Q: A leucine on a loop of the target, the Halobacterial output domain-containing protein from Halonotius, rests against a 67-residue minibinder.

The target reads: MTAEIQLTDWEAVTTELQRFGTTGEVDTRDDSIRVTFGSAYIEVTKQGSISTGMPLHEIEHDGDVSLIVDHENNSISIHTDELSYTFRRP

The starting binder reads: GRTRLRLFGASSDYAYAEAEQIGPDRVRLTLRAYDPDDPDREIASETIIADLATGDLTVEADALPLQ

What else holds them together?

A: The binder's first and fifth strands pair with target strands through backbone hydrogen bonds, while its third and fourth meet that leucine, Leu56. Every structure and outcome here is a computed prediction, untested by experiment. Each mutant is built on the template, the best binder so far.

Q: Would Gly1→Gln + Thr3→Trp + Val59→Ile count as affinity-maturing?

A: No, predicted affinity erodes. In the template, Thr3 hydrogen-bonds to target His61 and Glu82, and Val59 lies against target His57, Tyr85 and Phe87. The mutant cannot be placed reliably, so no single mutation takes the blame.

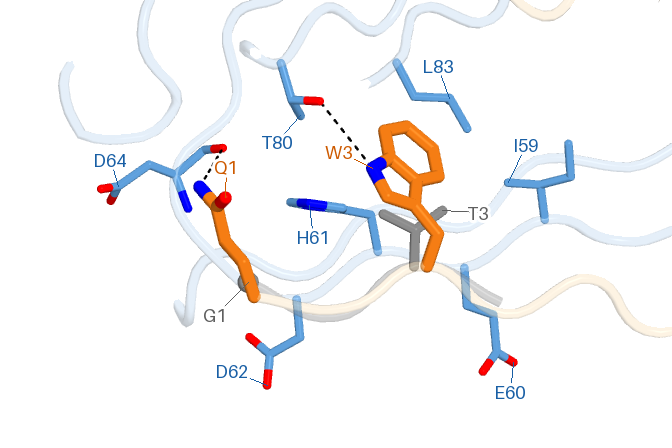
Thr3→Trp and Gly1→Gln, old side chains gray and new orange, with target Ile59, Glu60, His61, Asp62 and Leu83 in blue. These views use one predicted model apiece and draw its polar contacts as dashes; the text goes by what most predictions agree on, which may be fewer bonds.

Q: Tell me what Arg4→Gln + Val59→Arg + Leu66→Gln does to affinity.

A: Predicted affinity stays about the same, although the binder sits differently. Gln4 keeps the backbone bond to target Glu60 without the salt bridge, and binder positions 59 and 66 lose steady contact. The new arrangement may offset those losses.

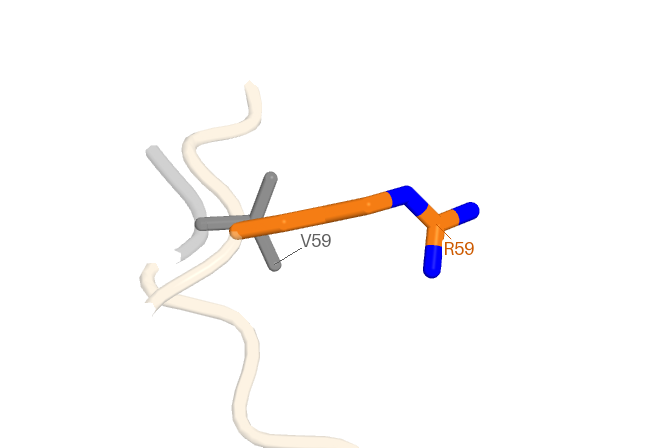
Val59→Arg, with the old binder laid onto the new pose.

Q: Is Phe8→Lys + Glu46→Asp + Asp56→Arg tolerated without loss of affinity?

A: Yes, and predicted affinity even improves, making this the template. Phe8 offers only a backbone bond to target Leu56; Lys8 adds packing, a salt bridge to target Glu58 and a hydrogen bond to target Met54's backbone. The shorter Asp46 still holds target His57, and Arg56 reaches target Asp81 and Glu82. The fifth strand shifts register, with Leu57 now pairing with target Glu82 and Ser84. Positive charge plausibly suits this acidic surface, though no mutation is isolated.

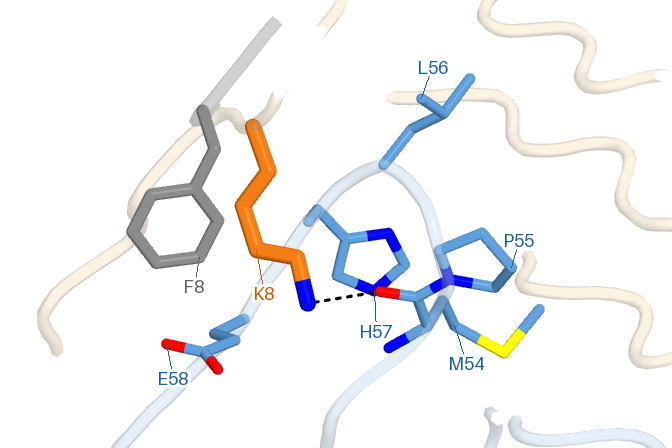
Phe8→Lys, with target Met54 through Glu58.

Q: Where does Arg4→Glu + Ala44→Pro + Leu57→Gln land relative to the template?

A: Far below it in predicted binding, with no dependable placement. Binder Arg4 and Leu57 pair with target strands, and Ala44 touches target Pro55. Glutamate might repel target Glu60, and proline might distort the fourth strand.

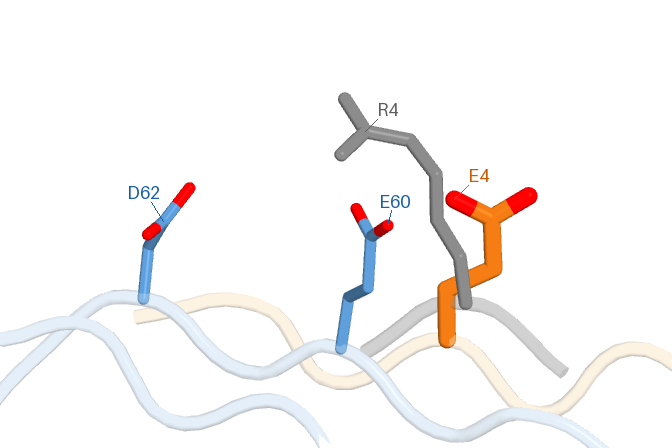
Arg4→Glu, with target Glu60 and Asp62.

Q: Is Thr3→Val + Arg4→Tyr + Leu7→Val neutral for binding?

A: No, it is predicted to be detrimental. Val3 lacks threonine's hydroxyl and loses the hydrogen bonds to target His61 and Glu82, a possible cause. Tyr4 preserves the backbone bond to target Glu60, and binder position 7 stays peripheral.

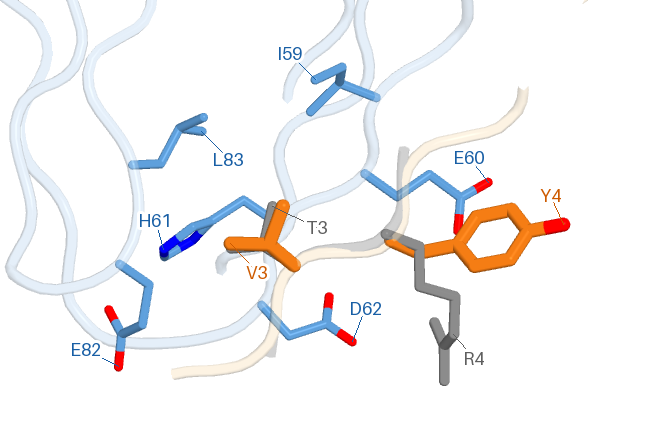
Thr3→Val and Arg4→Tyr, with target Ile59 through Asp62, Glu82 and Leu83.

Q: Does Arg6→Val favour or disfavour binding?

A: Neither, in the predictions. Valine gives up the salt bridge to target Glu58 but retains the backbone bond, suggesting that strand pairing matters more here than charge.

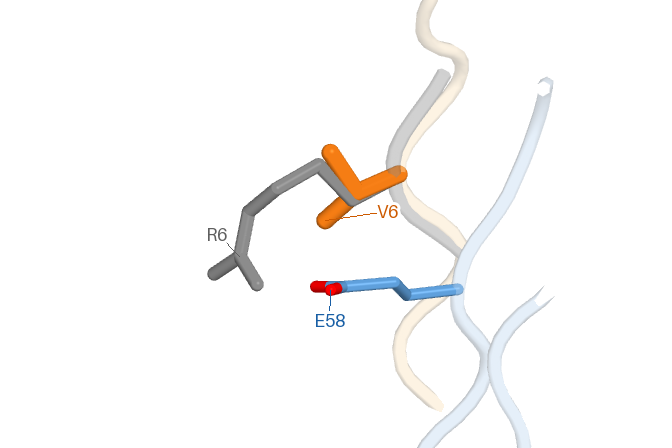
Arg6→Val, with target Glu58.

Q: Would Arg2→Tyr mature affinity?

A: No, computed affinity declines. Tyr2 keeps the backbone bonds to target His61 and Asp62 and adds packing against the latter. Its neighbour Thr3, however, loses a backbone hydrogen bond to target Glu82, which may contribute.

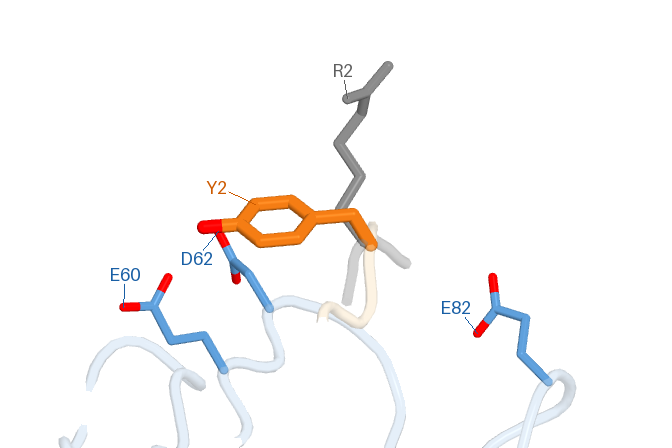
Arg2→Tyr, with target Glu60, Asp62 and Glu82.

Q: What does Val59→His + Asp62→Ile + Ala63→Trp do to affinity?

A: It sharply lowers predicted affinity, and the complex becomes uncertain. In the template, Val59 touches target Tyr85, Asp62 forms a salt bridge with target Arg88, and Ala63 nestles against target Met54 and Pro90. Lost charge or added bulk could unsettle the fifth strand.

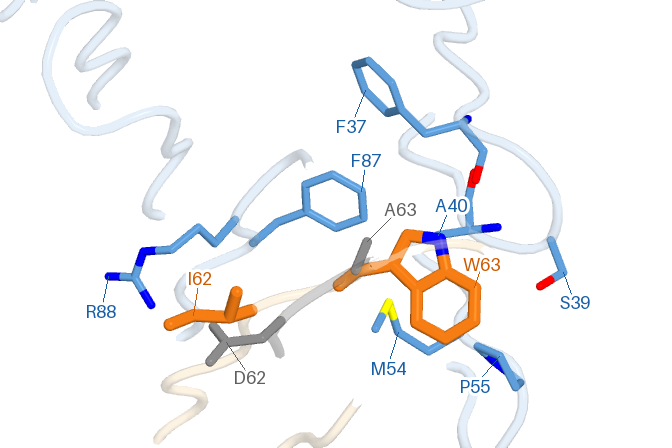
Ala63→Trp and Asp62→Ile laid onto the earlier pose, with target Phe37, Ala40, Met54, Phe87 and Arg88.

Q: Is Leu5→Trp tolerated?

A: No, modelled affinity drops. Both side chains touch target His57 and Ile59 from the first strand, but binder Thr3 loses contact with target Leu83. The larger ring may nudge the strand aside.

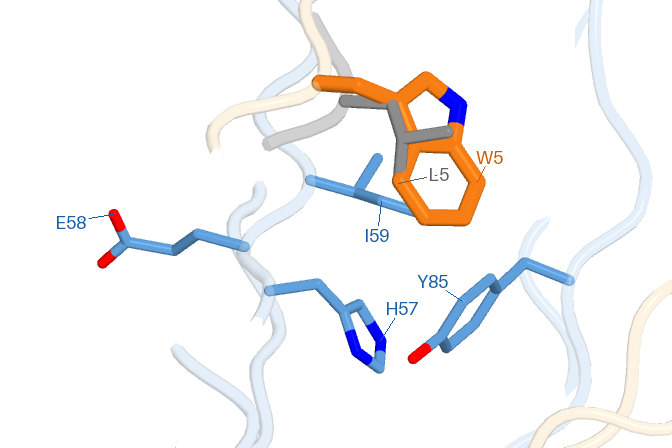
Leu5→Trp, with target His57, Glu58, Ile59 and Tyr85.

Q: Where does Thr58→Ser land against the template?

A: On par in predicted binding. Either fifth-strand residue only grazes target Ser84, so threonine's methyl group appears dispensable.

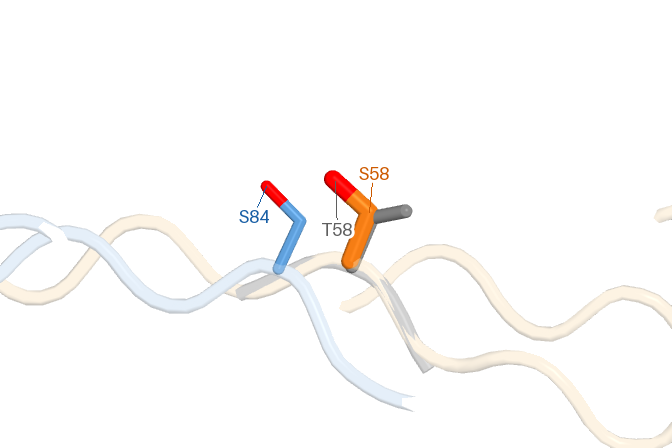
Thr58→Ser, with target Ser84.

Q: Is Asp46→Phe a neutral change?

A: No, it is predicted to hurt binding. The fourth-strand ring touches target Leu56 and His57 but cannot replace aspartate's hydrogen bond to that histidine. Binder Lys8 also loses its bond to target Met54. These polar contacts seem worth more than the added packing.

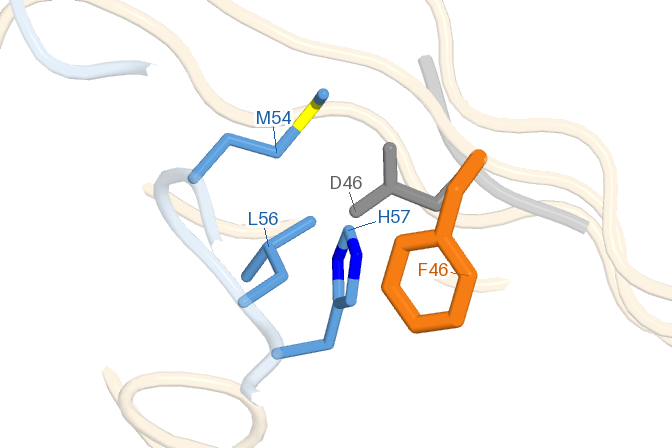
Asp46→Phe, with target Met54, Leu56 and His57.

Q: Comment on whether Lys8→Glu + Leu31→Ile + Leu64→Ala favours binding.

A: It strongly disfavours predicted binding, leaving no trustworthy pose. Reversing Lys8's charge beside target Glu58 is a plausible cause, but the mutant also alters Leu31, which touches target Leu56, and the peripheral binder residue Leu64.

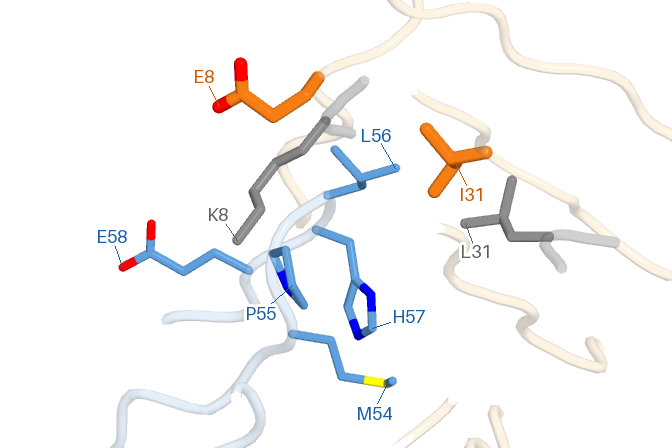
Lys8→Glu and Leu31→Ile, with target Met54 through Glu58.

Q: Would Gly1→Gln alone be affinity-maturing?

A: Yes, it matures predicted affinity and joins the template. Glycine hardly engages the target, whereas glutamine rests against target His61 and Gly63 and hydrogen-bonds to target Asp64's backbone. A polar side chain apparently secures the binder's N-terminus.

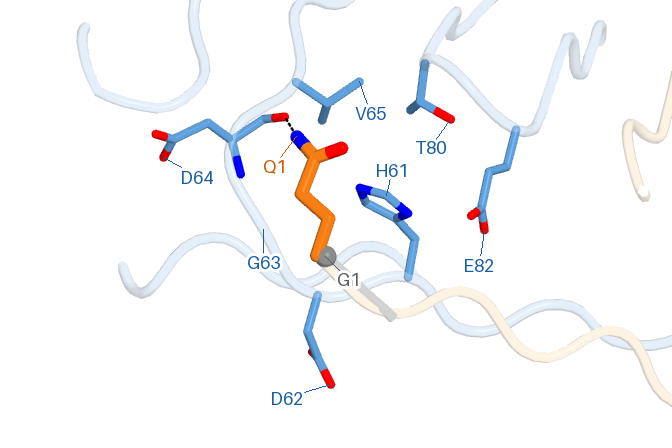
Gly1→Gln, with target His61 through Val65, Thr80 and Glu82.

Q: Tell me what Thr3→Trp + Ala10→Phe + Asp62→Gln does to affinity.

A: It greatly raises predicted affinity, and all three enter the template. Trp3 trades threonine's hydrogen bond to target His61 for one to Glu82, while packing against target His61 and Leu83. Loop residue Phe10 reaches target Leu56, where alanine has no steady contact. Gln62 exchanges a salt bridge to target Arg88 for hydrogen bonds to the target backbone at Arg88 and Arg89. The credit cannot be divided, particularly as Trp3 also appears in an earlier, poorer mutant.

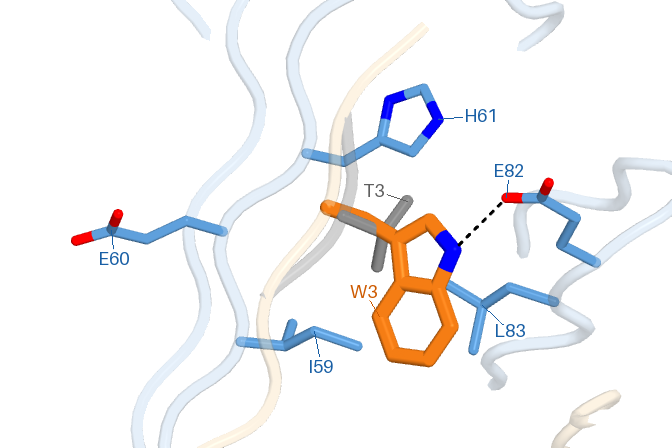
Thr3→Trp, with target Ile59, Glu60, His61, Glu82 and Leu83.

Q: Is Ala63→Val tolerated without loss?

A: Yes, with predicted affinity about unchanged, so alanine stays. Just past the fifth strand, valine keeps the backbone bond to target Arg88 and reaches target Ala40, Met54 and Phe87. Contacts lost elsewhere, including binder Ala61's with target Tyr85, may cancel the gain.

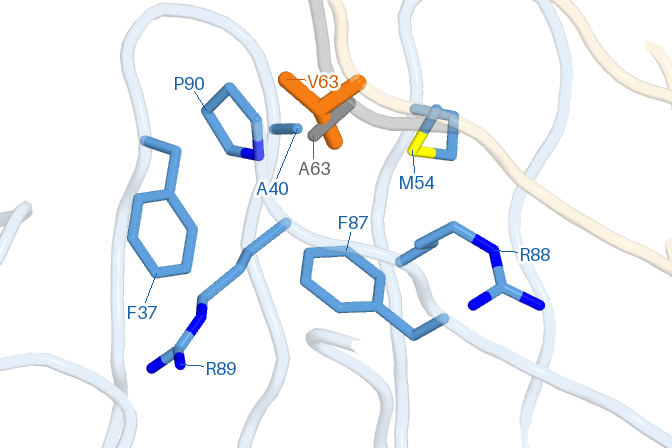
Ala63→Val, with target Phe37, Ala40, Met54 and Phe87 through Pro90.

Q: Where does Arg4→Tyr + Ala33→Ile + Leu57→Phe land?

A: Far below the template in computed binding. Binder positions 4 and 57 keep their strand pairing, Tyr4 adds a hydrogen bond to target Glu60, and Ile33 still touches target Leu56. Binder Ala44 and Ala61 lose some packing, but the contacts do not explain so large a fall.

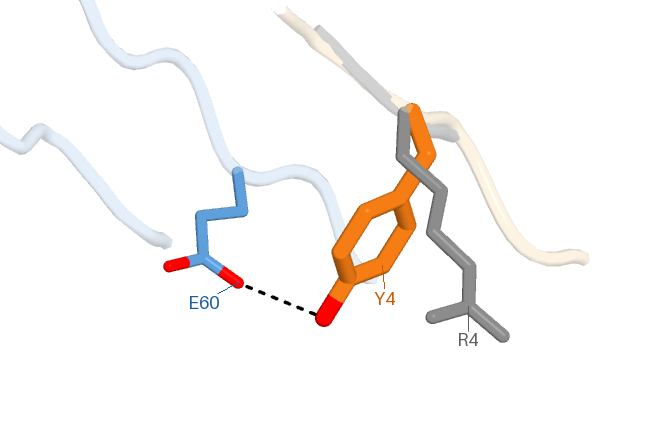
Arg4→Tyr, with target Glu60.

Q: Is Leu5→Ala + Leu31→Arg + Thr58→Lys neutral?

A: No, modelled binding suffers. The three positions still touch target Ile59, Leu56 and Ser84 respectively, and Arg31 adds a hydrogen bond to that leucine's backbone. Yet binder Phe10 and Ala44 lose contact with the leucine, perhaps because a charge disturbs its nonpolar surroundings.

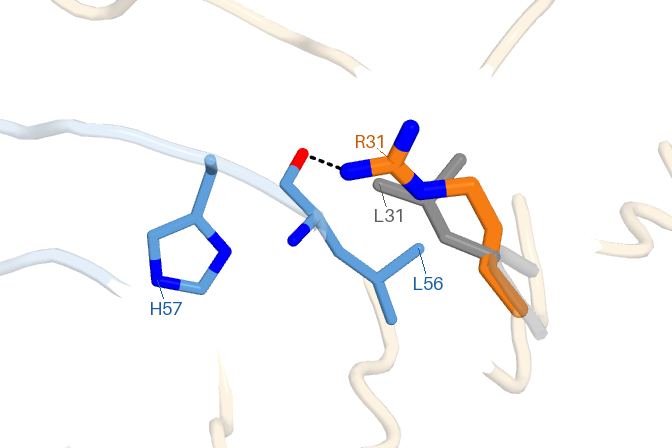
Leu31→Arg, with target Leu56 and His57.

Q: Does Lys8→Arg + Ala44→Glu + Ala63→Leu favour or disfavour binding?

A: It is predicted to disfavour it. Arg8 keeps the salt bridge to target Glu58, and Glu44 gains a bond to target Leu56's backbone, but Leu63 loses alanine's backbone pairing with target Arg88. Binder Gln1 also releases target Gly63 and Asp64. Both ends of the interface may be loosening.

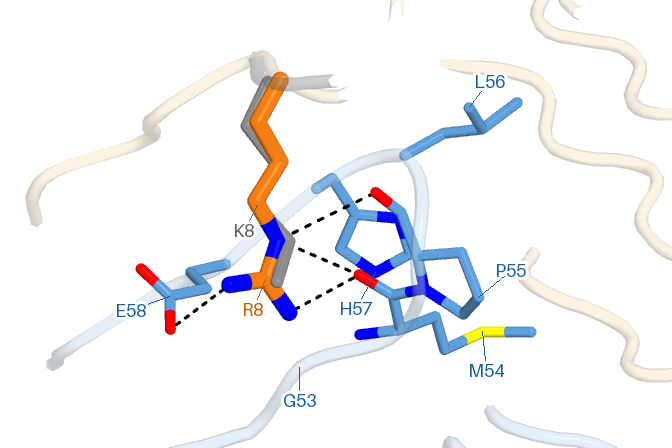
Lys8→Arg, with target Gly53 through Glu58.

Q: Would Gln1→Tyr + Ile43→Val + Ala61→Glu mature affinity?

A: No, predicted affinity erodes severely, and no reliable complex emerges. Template Ala61 fits against target Met54 and Tyr85, probably a poor place for a larger, charged residue. Replacing Gln1 may also cost its hydrogen bond, while binder Ile43 only skims target Pro55.

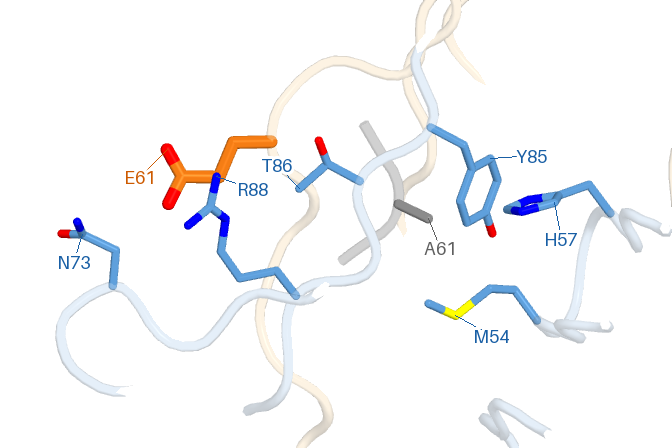
Ala61→Glu laid onto the earlier pose, with target Met54, His57, Tyr85, Thr86 and Arg88.

Q: Which design is best overall?

A: The template carrying Gly1→Gln + Thr3→Trp + Phe8→Lys + Ala10→Phe + Glu46→Asp + Asp56→Arg + Asp62→Gln. It is predicted to bind far better than the start, with a confidently modelled interface.

Its sequence is: QRWRLRLKGFSSDYAYAEAEQIGPDRVRLTLRAYDPDDPDREIASDTIIADLATGRLTVEAQALPLQ

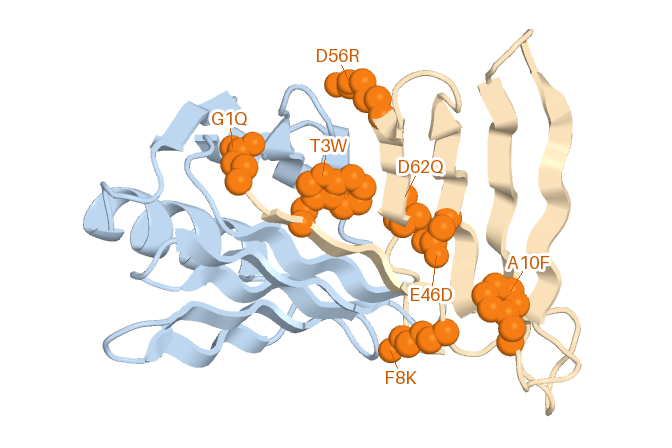
The final complex, target pale blue and binder pale orange, with side chains that differ from the start as orange spheres.

Q: What does this target want from a binder?

A: The predictions favour backbone pairing on both sides: binder positions 2, 4, 6 and 8 along target Asp62 to Leu56, and binder positions 57, 59, 61 and 63 along target Glu82 to Arg88.

Single mutations support glutamine at binder position 1, arginine over tyrosine at 2, leucine over tryptophan at 5, and a hydrogen-bonding partner for target His57 at 46. Combined mutations suggest, less certainly, the binder's Trp3, Arg56 and Gln62, its Lys8 beside target Glu58, and its nonpolar Phe10, Leu31, Ala33 and Ala44 around target Leu56.

Binder positions 6, 58 and 63 accept valine, serine and valine respectively. Acids at 4, 8 or 61, arginine at 31 and large residues at 63 appear only in poorer combinations, so they are best avoided, though none is individually shown to be at fault.